# A minibinder against a Collinsella nucleotidyltransferase domain

The target is a polymerase beta nucleotidyltransferase domain-containing protein from Collinsella. Its site centres on a helix bearing both nonpolar and charged side chains, bordered by strands and loops.

Target sequence: MSAADEVSMRERAHRAIAELIRPVCASHPCVEKAYVYGSYARGDFNELSDVDLWIILDRDNFDIPMTEYVDIQTELRHALKCPTDCVTAVAPDQLGKLFHPIMRDKVLVYDRTAD

Starting binder, 93 residues: SPELMKALKQAKKETKGNKEAGKAASEHLKAMEAGDADDAMEARLQFMKAIALNFGKVSPAAKKALRDFLLVVKKNSPDYILPAAIERLIGNN

Modelled complex:
């Protein structure tokens, strides 16, 4: 696979993830933003790779019950139809080992305020 | 992990008296025994939801077993970030 094919495949993966998750995220107004990170963000994923999502929740304007918290993650997994890991922590100490990989690799795939 | 399986079996035993928590524990154990990591993750999310909804309705023994299970999940997956509601259950005894 050429370098140009890898870039095209990475960009197609980002776009496909964005399109698949948009209805889920939009149906939950508390979802502010979503980023992909990990192998799907970098483009080095394979058929065994999880989709790694970082979900920014609007806790300032919404009281988010545990049931909605679980429903968002479940609905995202079903929309993507592949293994999916969701992270909702925002503080660096809560993110721990994930902080640097997320900040290094993250790609915005949903923004509540965009169009 | 043998430790996670042991904690899950104890949680299932202690939650027999709560239909929702007991069923979710059973489904998580079934998914773990089937060996499908994706199904096990889905079942774990559903079990954590059932824990959050029912923690106030279960016996002290069940509360301990559920808390022990959550601690094992956190310990055996150091990069796994638990929802804030679940973290409060672990930290609040």
């Amino acid at each position: 696979m050429s370098a140009a094919d890898e870039v095209s495949m990475r960009e197609r993966a980002h776009r496909a993830i964005a399109e698949l998750i948009r209805p889920v995220c939009a149906s939950h107004p508390c979802v502010e933003k979503a980023y992909v990170y990990g192998s799907y963000a970098r483009g080095d994923f394979n058929e065994l790779s999880d989709v790694d999502l970082w979900i920014i929740l609007d806790r300032d304007n919404f009281d988010i019950p545990m049931t909605e918290y679980v429903d968002i993650q479940t609905e995202l997994r079903h929309a993507l139809k592949c293994p999916t890991d969701c992270v909702t922590a925002v503080a660096p100490d809560q993110l721990g080992k994930l902080f640097h990989p997320i900040m290094r690799d993250k790609v915005l795939v949903y923004d509540r305020t965009a169009d | 992990s043998p430790e996670l399986m042991k904690a899950l079996k104890q949680a299932k035993k202690e939650t027999k008296g709560n239909k929702e928590a007991g069923k979710a524990a059973s489904e998580h154990l079934k998914a773990m025994e089937a060996g499908d990591a994706d199904d096990a993750m889905e079942a774990r999310l559903q079990f954590m939801k059932a824990i959050a909804l029912n923690f106030g309705k279960v016996s002290p023994a069940a509360k301990k077993a559920l808390r022990d299970f959550l601690l094992v999940v956190k310990k055996n997956s150091p990069d796994y970030i638990l929802p804030a509601a679940i973290e409060r259950l672990i930290g609040n005894n």

All structures and binding changes here come from computational prediction, not measurement. Each mutant is compared with the parent sequence, the best design so far, and mutations are always in the binder.

## Binder helix 3 along the target helix

The first mutant changes Lys49 to Leu and Leu53 to Gln. Both original residues touch target Thr67, and Lys49 also meets target Val70 and forms a salt bridge with Asp71. Predicted affinity decreases. No reliable binding arrangement emerges, perhaps because a charge pair and a nonpolar contact are removed together.

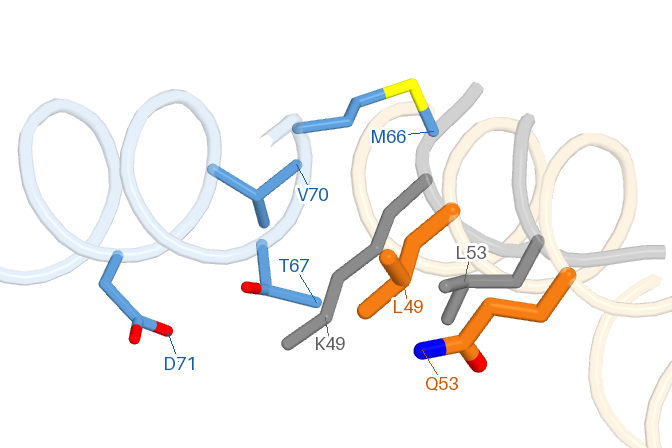
Lys49 to Leu and Leu53 to Gln, with old side chains gray, new ones orange, and target Met66, Thr67, Val70 and Asp71 blue. The close-ups each come from a single predicted structure, whose polar contacts are dashed; some don't hold up in repeat predictions, and the text doesn't count them.

Leu45 to Thr and Ile86 to Val replace residues touching target Gln73 and Met66, respectively. Binding is expected to fall below that of the parent sequence. The binder's placement is uncertain; both smaller side chains may cover less surface.

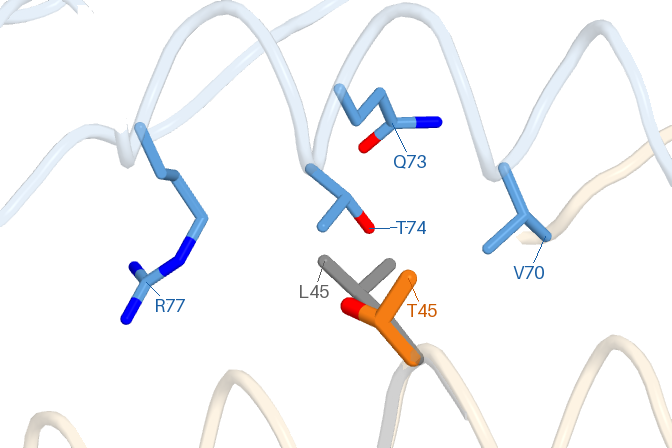
Leu45 to Thr, overlaid on the parent pose near target Gln73.

Glu42 to Lys and Leu45 to Ile alter a salt bridge to target Arg77 and the contact with target Gln73. The computed result is a loss of binding. Docking is unresolved. Lysine could repel Arg77, but neither mutation is tested alone.

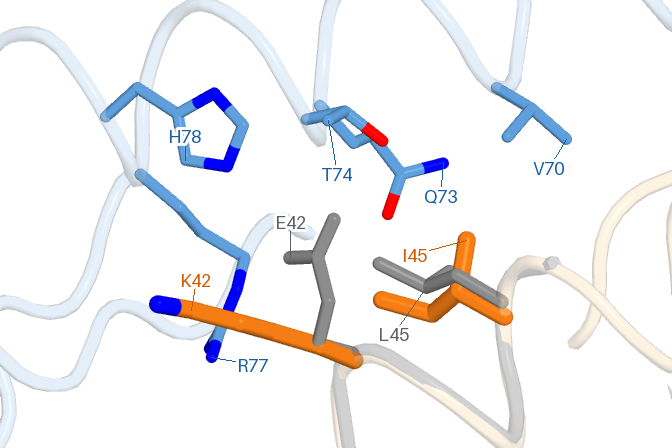
Glu42 to Lys and Leu45 to Ile, overlaid on the parent pose near target Gln73 and Arg77.

Leu45 to Met changes only the residue against target Gln73. This makes for a worse predicted binder. With no dependable pose, one can only infer that shape matters here, since methionine is also nonpolar.

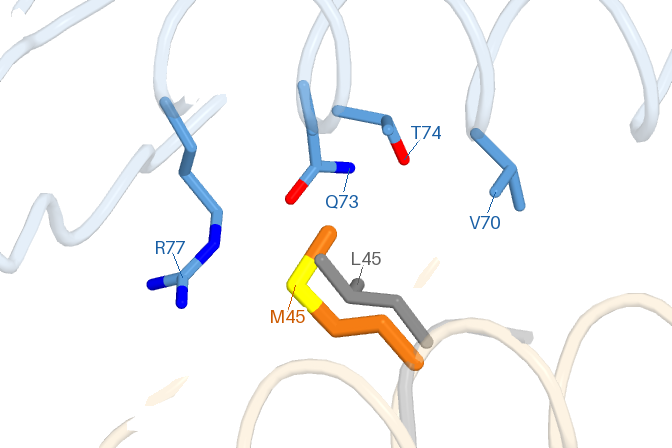
Leu45 to Met, overlaid on the parent pose near target Gln73.

Lys49 to Asn and Ile86 to Trp replace partners of target Asp71 and Met66. The prediction is probable impairment. The complex is poorly defined; either lost charge or added bulk could be responsible.

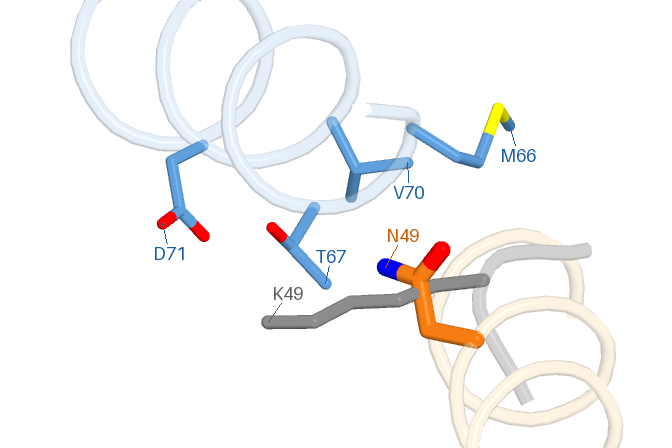
Lys49 to Asn, overlaid on the parent pose near target Val70 and Asp71.

## The binder loop and the middle of helix 3

Pro78 to Lys changes a loop residue with no consistent target contact. Relative to the parent sequence, it is predicted to bind far better. Lys78 lies against target Gln94 and hydrogen bonds to it through the backbone. Binder Leu45 now also reaches target Thr74, while binder Met48 and Leu70 meet target Met66. Replacing proline frees a backbone NH and loosens the loop, which may matter more than the charge. This mutation is carried forward.

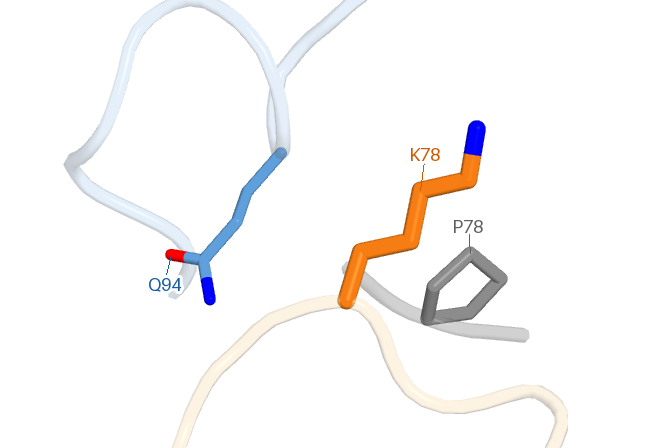
Pro78 to Lys beside target Gln94, with the old binder overlaid on the new pose.

Leu45 to Asn replaces a side chain now resting against target Val70, Gln73 and Thr74. Predicted affinity decreases sharply. No convincing pose remains, plausibly because a polar amide is costly to bury there.

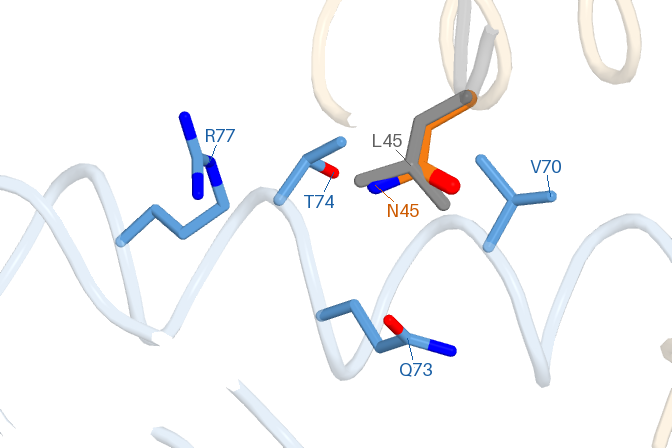
Leu45 to Asn, overlaid on the parent pose near target Val70, Gln73 and Thr74.

Ala52 to Glu changes a residue that only grazes target Met66 and Thr67. Binding is expected to drop steeply. The new contacts are uncertain, but a longer, charged side chain may not fit so near the target helix.

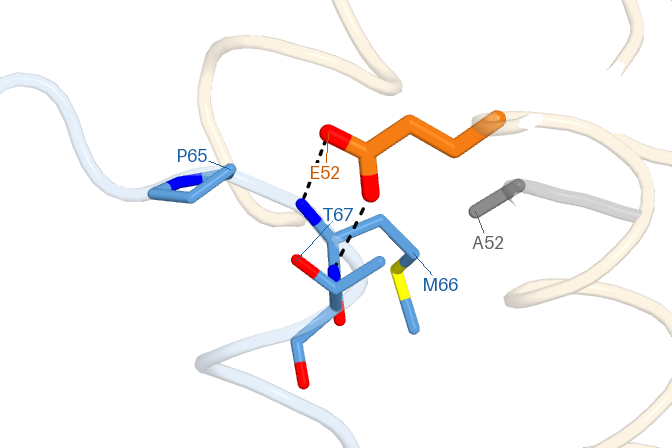
Ala52 to Glu beside target Pro65, Met66 and Thr67.

Lys49 to Thr replaces the salt bridge partner of target Asp71. The modelled result is a large loss of binding. The binder cannot be placed reliably, which suggests that the charge pair helps position it.

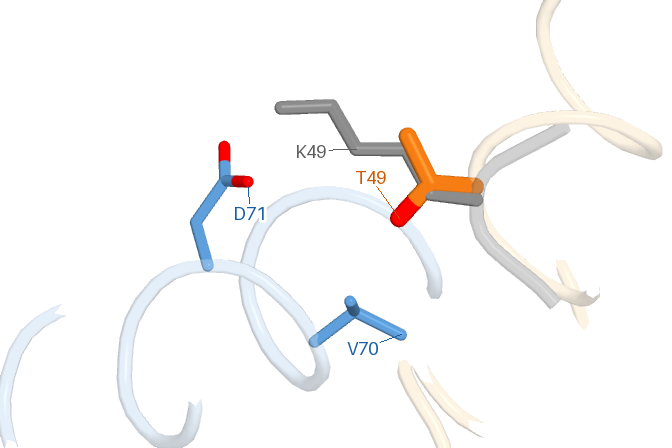
Lys49 to Thr, overlaid on the parent pose near target Val70 and Asp71.

Leu45 to Val shortens the side chain against target Val70, Gln73 and Thr74. It makes for a much worse predicted binder. Docking is again unclear; valine branches close to the backbone and may lack the reach.

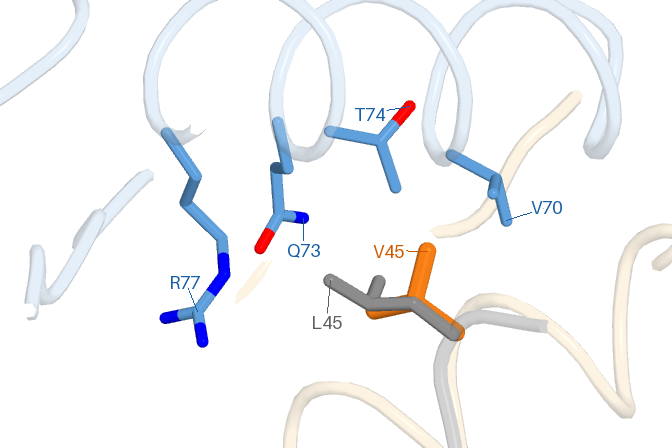
Leu45 to Val, overlaid on the parent pose near target Val70, Gln73 and Thr74.

Glu42 to Trp and Ala52 to Val change the salt bridge to target Arg77 and the light contact with target Met66 and Thr67. Severe impairment is predicted. No trustworthy arrangement results, and lost charge pairing or crowding could each contribute.

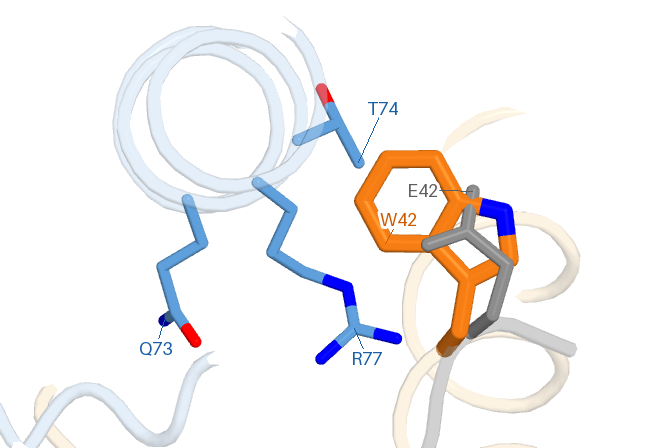
Glu42 to Trp, overlaid on the parent pose near target Thr74 and Arg77.

## The flanks of the interface

Met41 to Gln comes with Lys78 back to Pro. Met41 brushes target Arg77, Thr84 and Asp85, while Lys78 engages target Gln94. The mutant is modelled as a poorer binder than the parent sequence. Gln41 hydrogen bonds to Arg77 and the Thr84 backbone, and contacts appear elsewhere, but Pro78 only skims Gln94. Losing the loop's hydrogen bond may outweigh those additions.

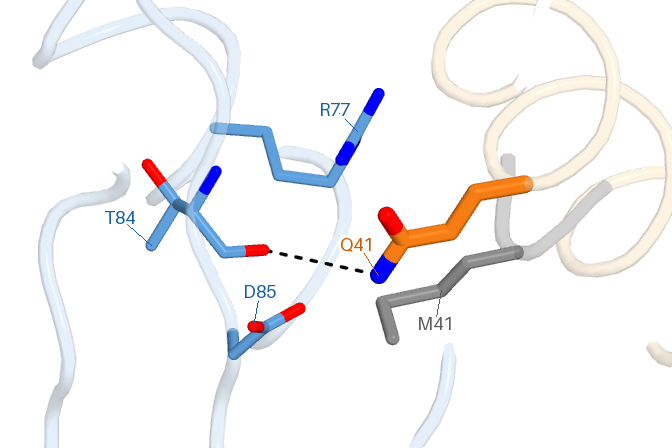
Met41 to Gln beside target Arg77, Thr84 and Asp85.

Ile81 to Thr changes a helix 5 residue nestled against target Leu57, Ile64 and Tyr69. Predicted affinity decreases. Thr81 instead touches and hydrogen bonds to target Arg59, which apparently does not repay leaving the hydrophobic patch.

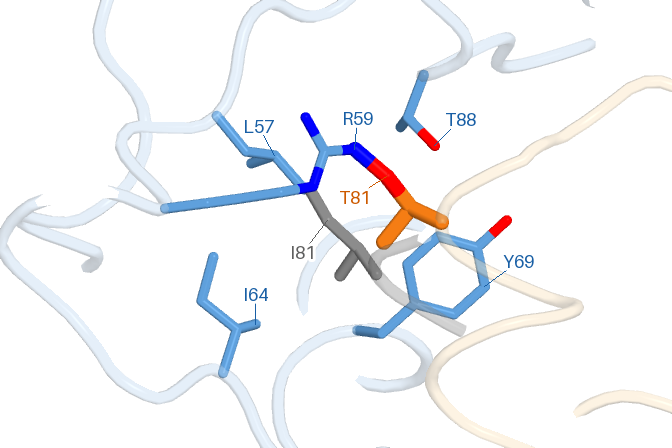
Ile81 to Thr among target Leu57, Arg59, Ile64 and Tyr69.

Asp38 to Val and Met41 to Asp sit early in helix 3. Asp38 touches target Pro83 and holds target Arg77 by a salt bridge and backbone hydrogen bond; Met41 makes only glancing contacts. Binding is expected to decrease greatly. Val38 keeps just the Pro83 contact, Asp41 scarcely reaches Arg77, and contacts shift elsewhere. The relocated acid seems unable to substitute for Asp38.

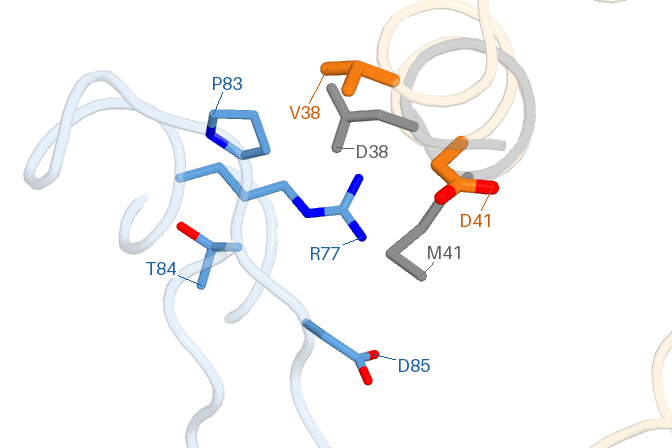
Asp38 to Val and Met41 to Asp beside target Arg77, Pro83, Thr84 and Asp85.

Leu45 to Asn and Arg88 to Lys alter the contact with target Val70, Gln73 and Thr74 and a helix 5 salt bridge to target Asp63. The computed result is a large loss of binding. The pose is indeterminate. Asn45 alone already does comparable harm, so little can be learned about Lys88.

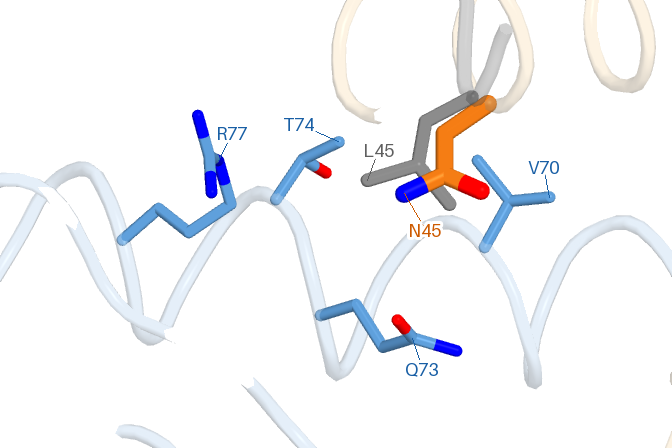
Leu45 to Asn, overlaid on the parent pose near target Val70, Gln73 and Thr74.

Asp39 to Ala and Met41 to Ile change a residue without lasting target contact and one that brushes target Arg77, Thr84 and Asp85. Together they make for a better predicted binder. Ile41 settles against Arg77, Ala39 remains unengaged, and binder Arg88 gains a hydrogen bond to the target Ile64 backbone. Isoleucine may support the nonpolar stem of Arg77, though alanine could also stabilize helix 3. Both mutations are carried forward.

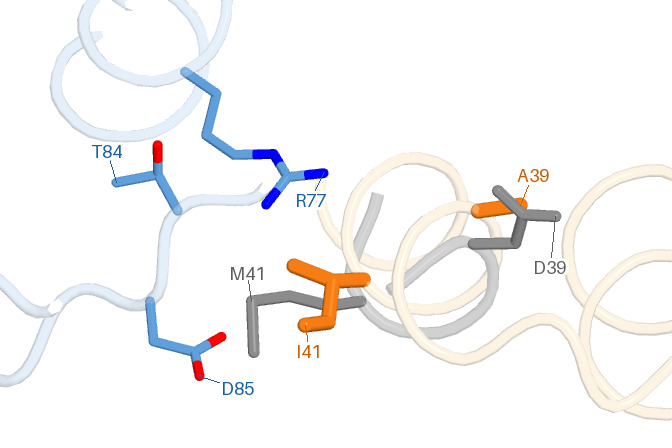
Met41 to Ile and Asp39 to Ala, with target Arg77, Thr84 and Asp85.

## Around target Met66 and Val70

Leu45 to Ser replaces a side chain touching target Val70 and Gln73 in this parent sequence. The prediction is strong impairment. No clear binding mode appears, and serine is probably too small and polar to cover this surface.

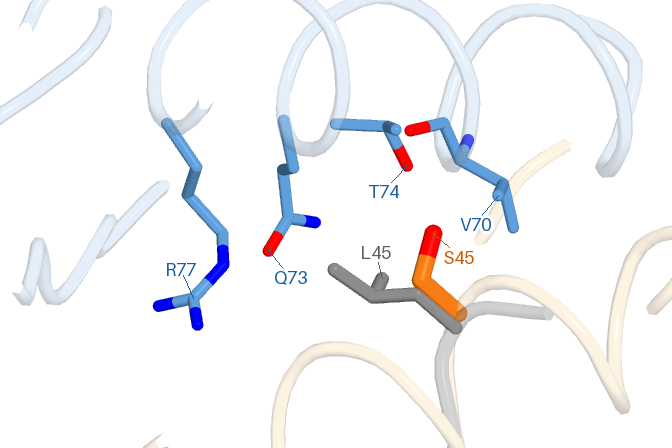
Leu45 to Ser, overlaid on the parent pose near target Val70 and Gln73.

Met48 to Leu and Pro83 to Arg change a residue against target Met66 and Val70 and a helix 5 residue currently without a stable contact. The mutant is predicted to bind better than the parent sequence. Leu48 keeps the Met66 contact, while Arg83 finds no regular partner. Binder Lys78 again rests against target Gln94, and binder Leu89 replaces binder Leu70 against Met66. The contacts do not reveal which mutation helps. Both are carried forward.

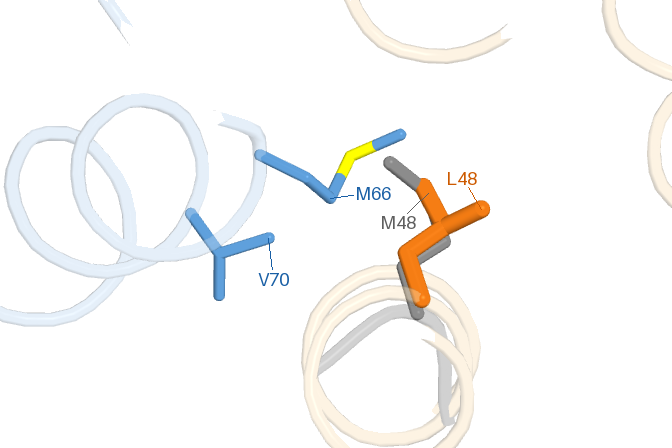
Met48 to Leu beside target Met66 and Val70.

Leu45 to Gly and Lys49 to Tyr replace the residue covering target Val70, Gln73 and Thr74 and the partner of target Asp71. Predicted affinity falls sharply. Gly45 hardly reaches Val70, and Tyr49 leans on target Thr67 and Val70 without a salt bridge. Binder Asp38 and Ile41 release target Arg77, and Asp38 approaches the like-charged target Asp50, suggesting that helix 3 shifts.

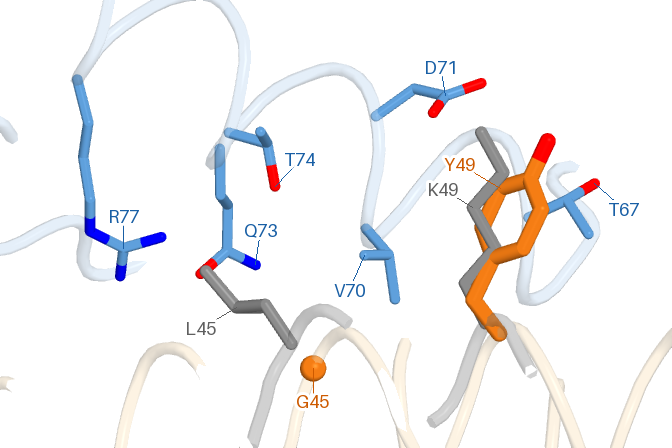
Lys49 to Tyr and Leu45 to Gly beside target Thr67, Val70, Asp71 and Gln73.

## The whole interface

The best design combines Asp39 to Ala, Met41 to Ile, Met48 to Leu, Pro78 to Lys and Pro83 to Arg. It is predicted to bind far better than the start, with a confidently modelled interface.

Final binder: SPELMKALKQAKKETKGNKEAGKAASEHLKAMEAGDADAAIEARLQFLKAIALNFGKVSPAAKKALRDFLLVVKKNSKDYILRAAIERLIGNN

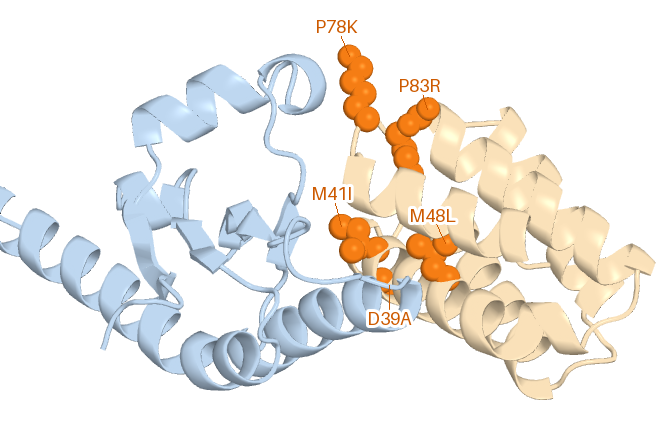
The final complex, with the target pale blue, the binder pale orange and side chains that differ from the start as orange spheres.

The predictions favor a binder helix 3 with a nonpolar centre and matching charges on either side. Leu45 covers target Val70, Gln73 and Thr74, and every mutant replacing it fares worse, even with another nonpolar residue. Lys49 supplies a positive charge for target Asp71, while acidic Asp38 and Glu42 and nonpolar Ile41 surround target Arg77.

Around target Met66, the favored design places binder Leu48, Leu82 and Leu89, with small alanines at 52 and 85. Binder Ile81 gives target Leu57, Ile64 and Tyr69 a hydrophobic partner, and lysine is preferred to proline at binder position 78, beside target Gln94. The predictions argue against polar replacements at binder positions 45 and 81, glutamate at 52, and giving up the charge pairs along helix 3.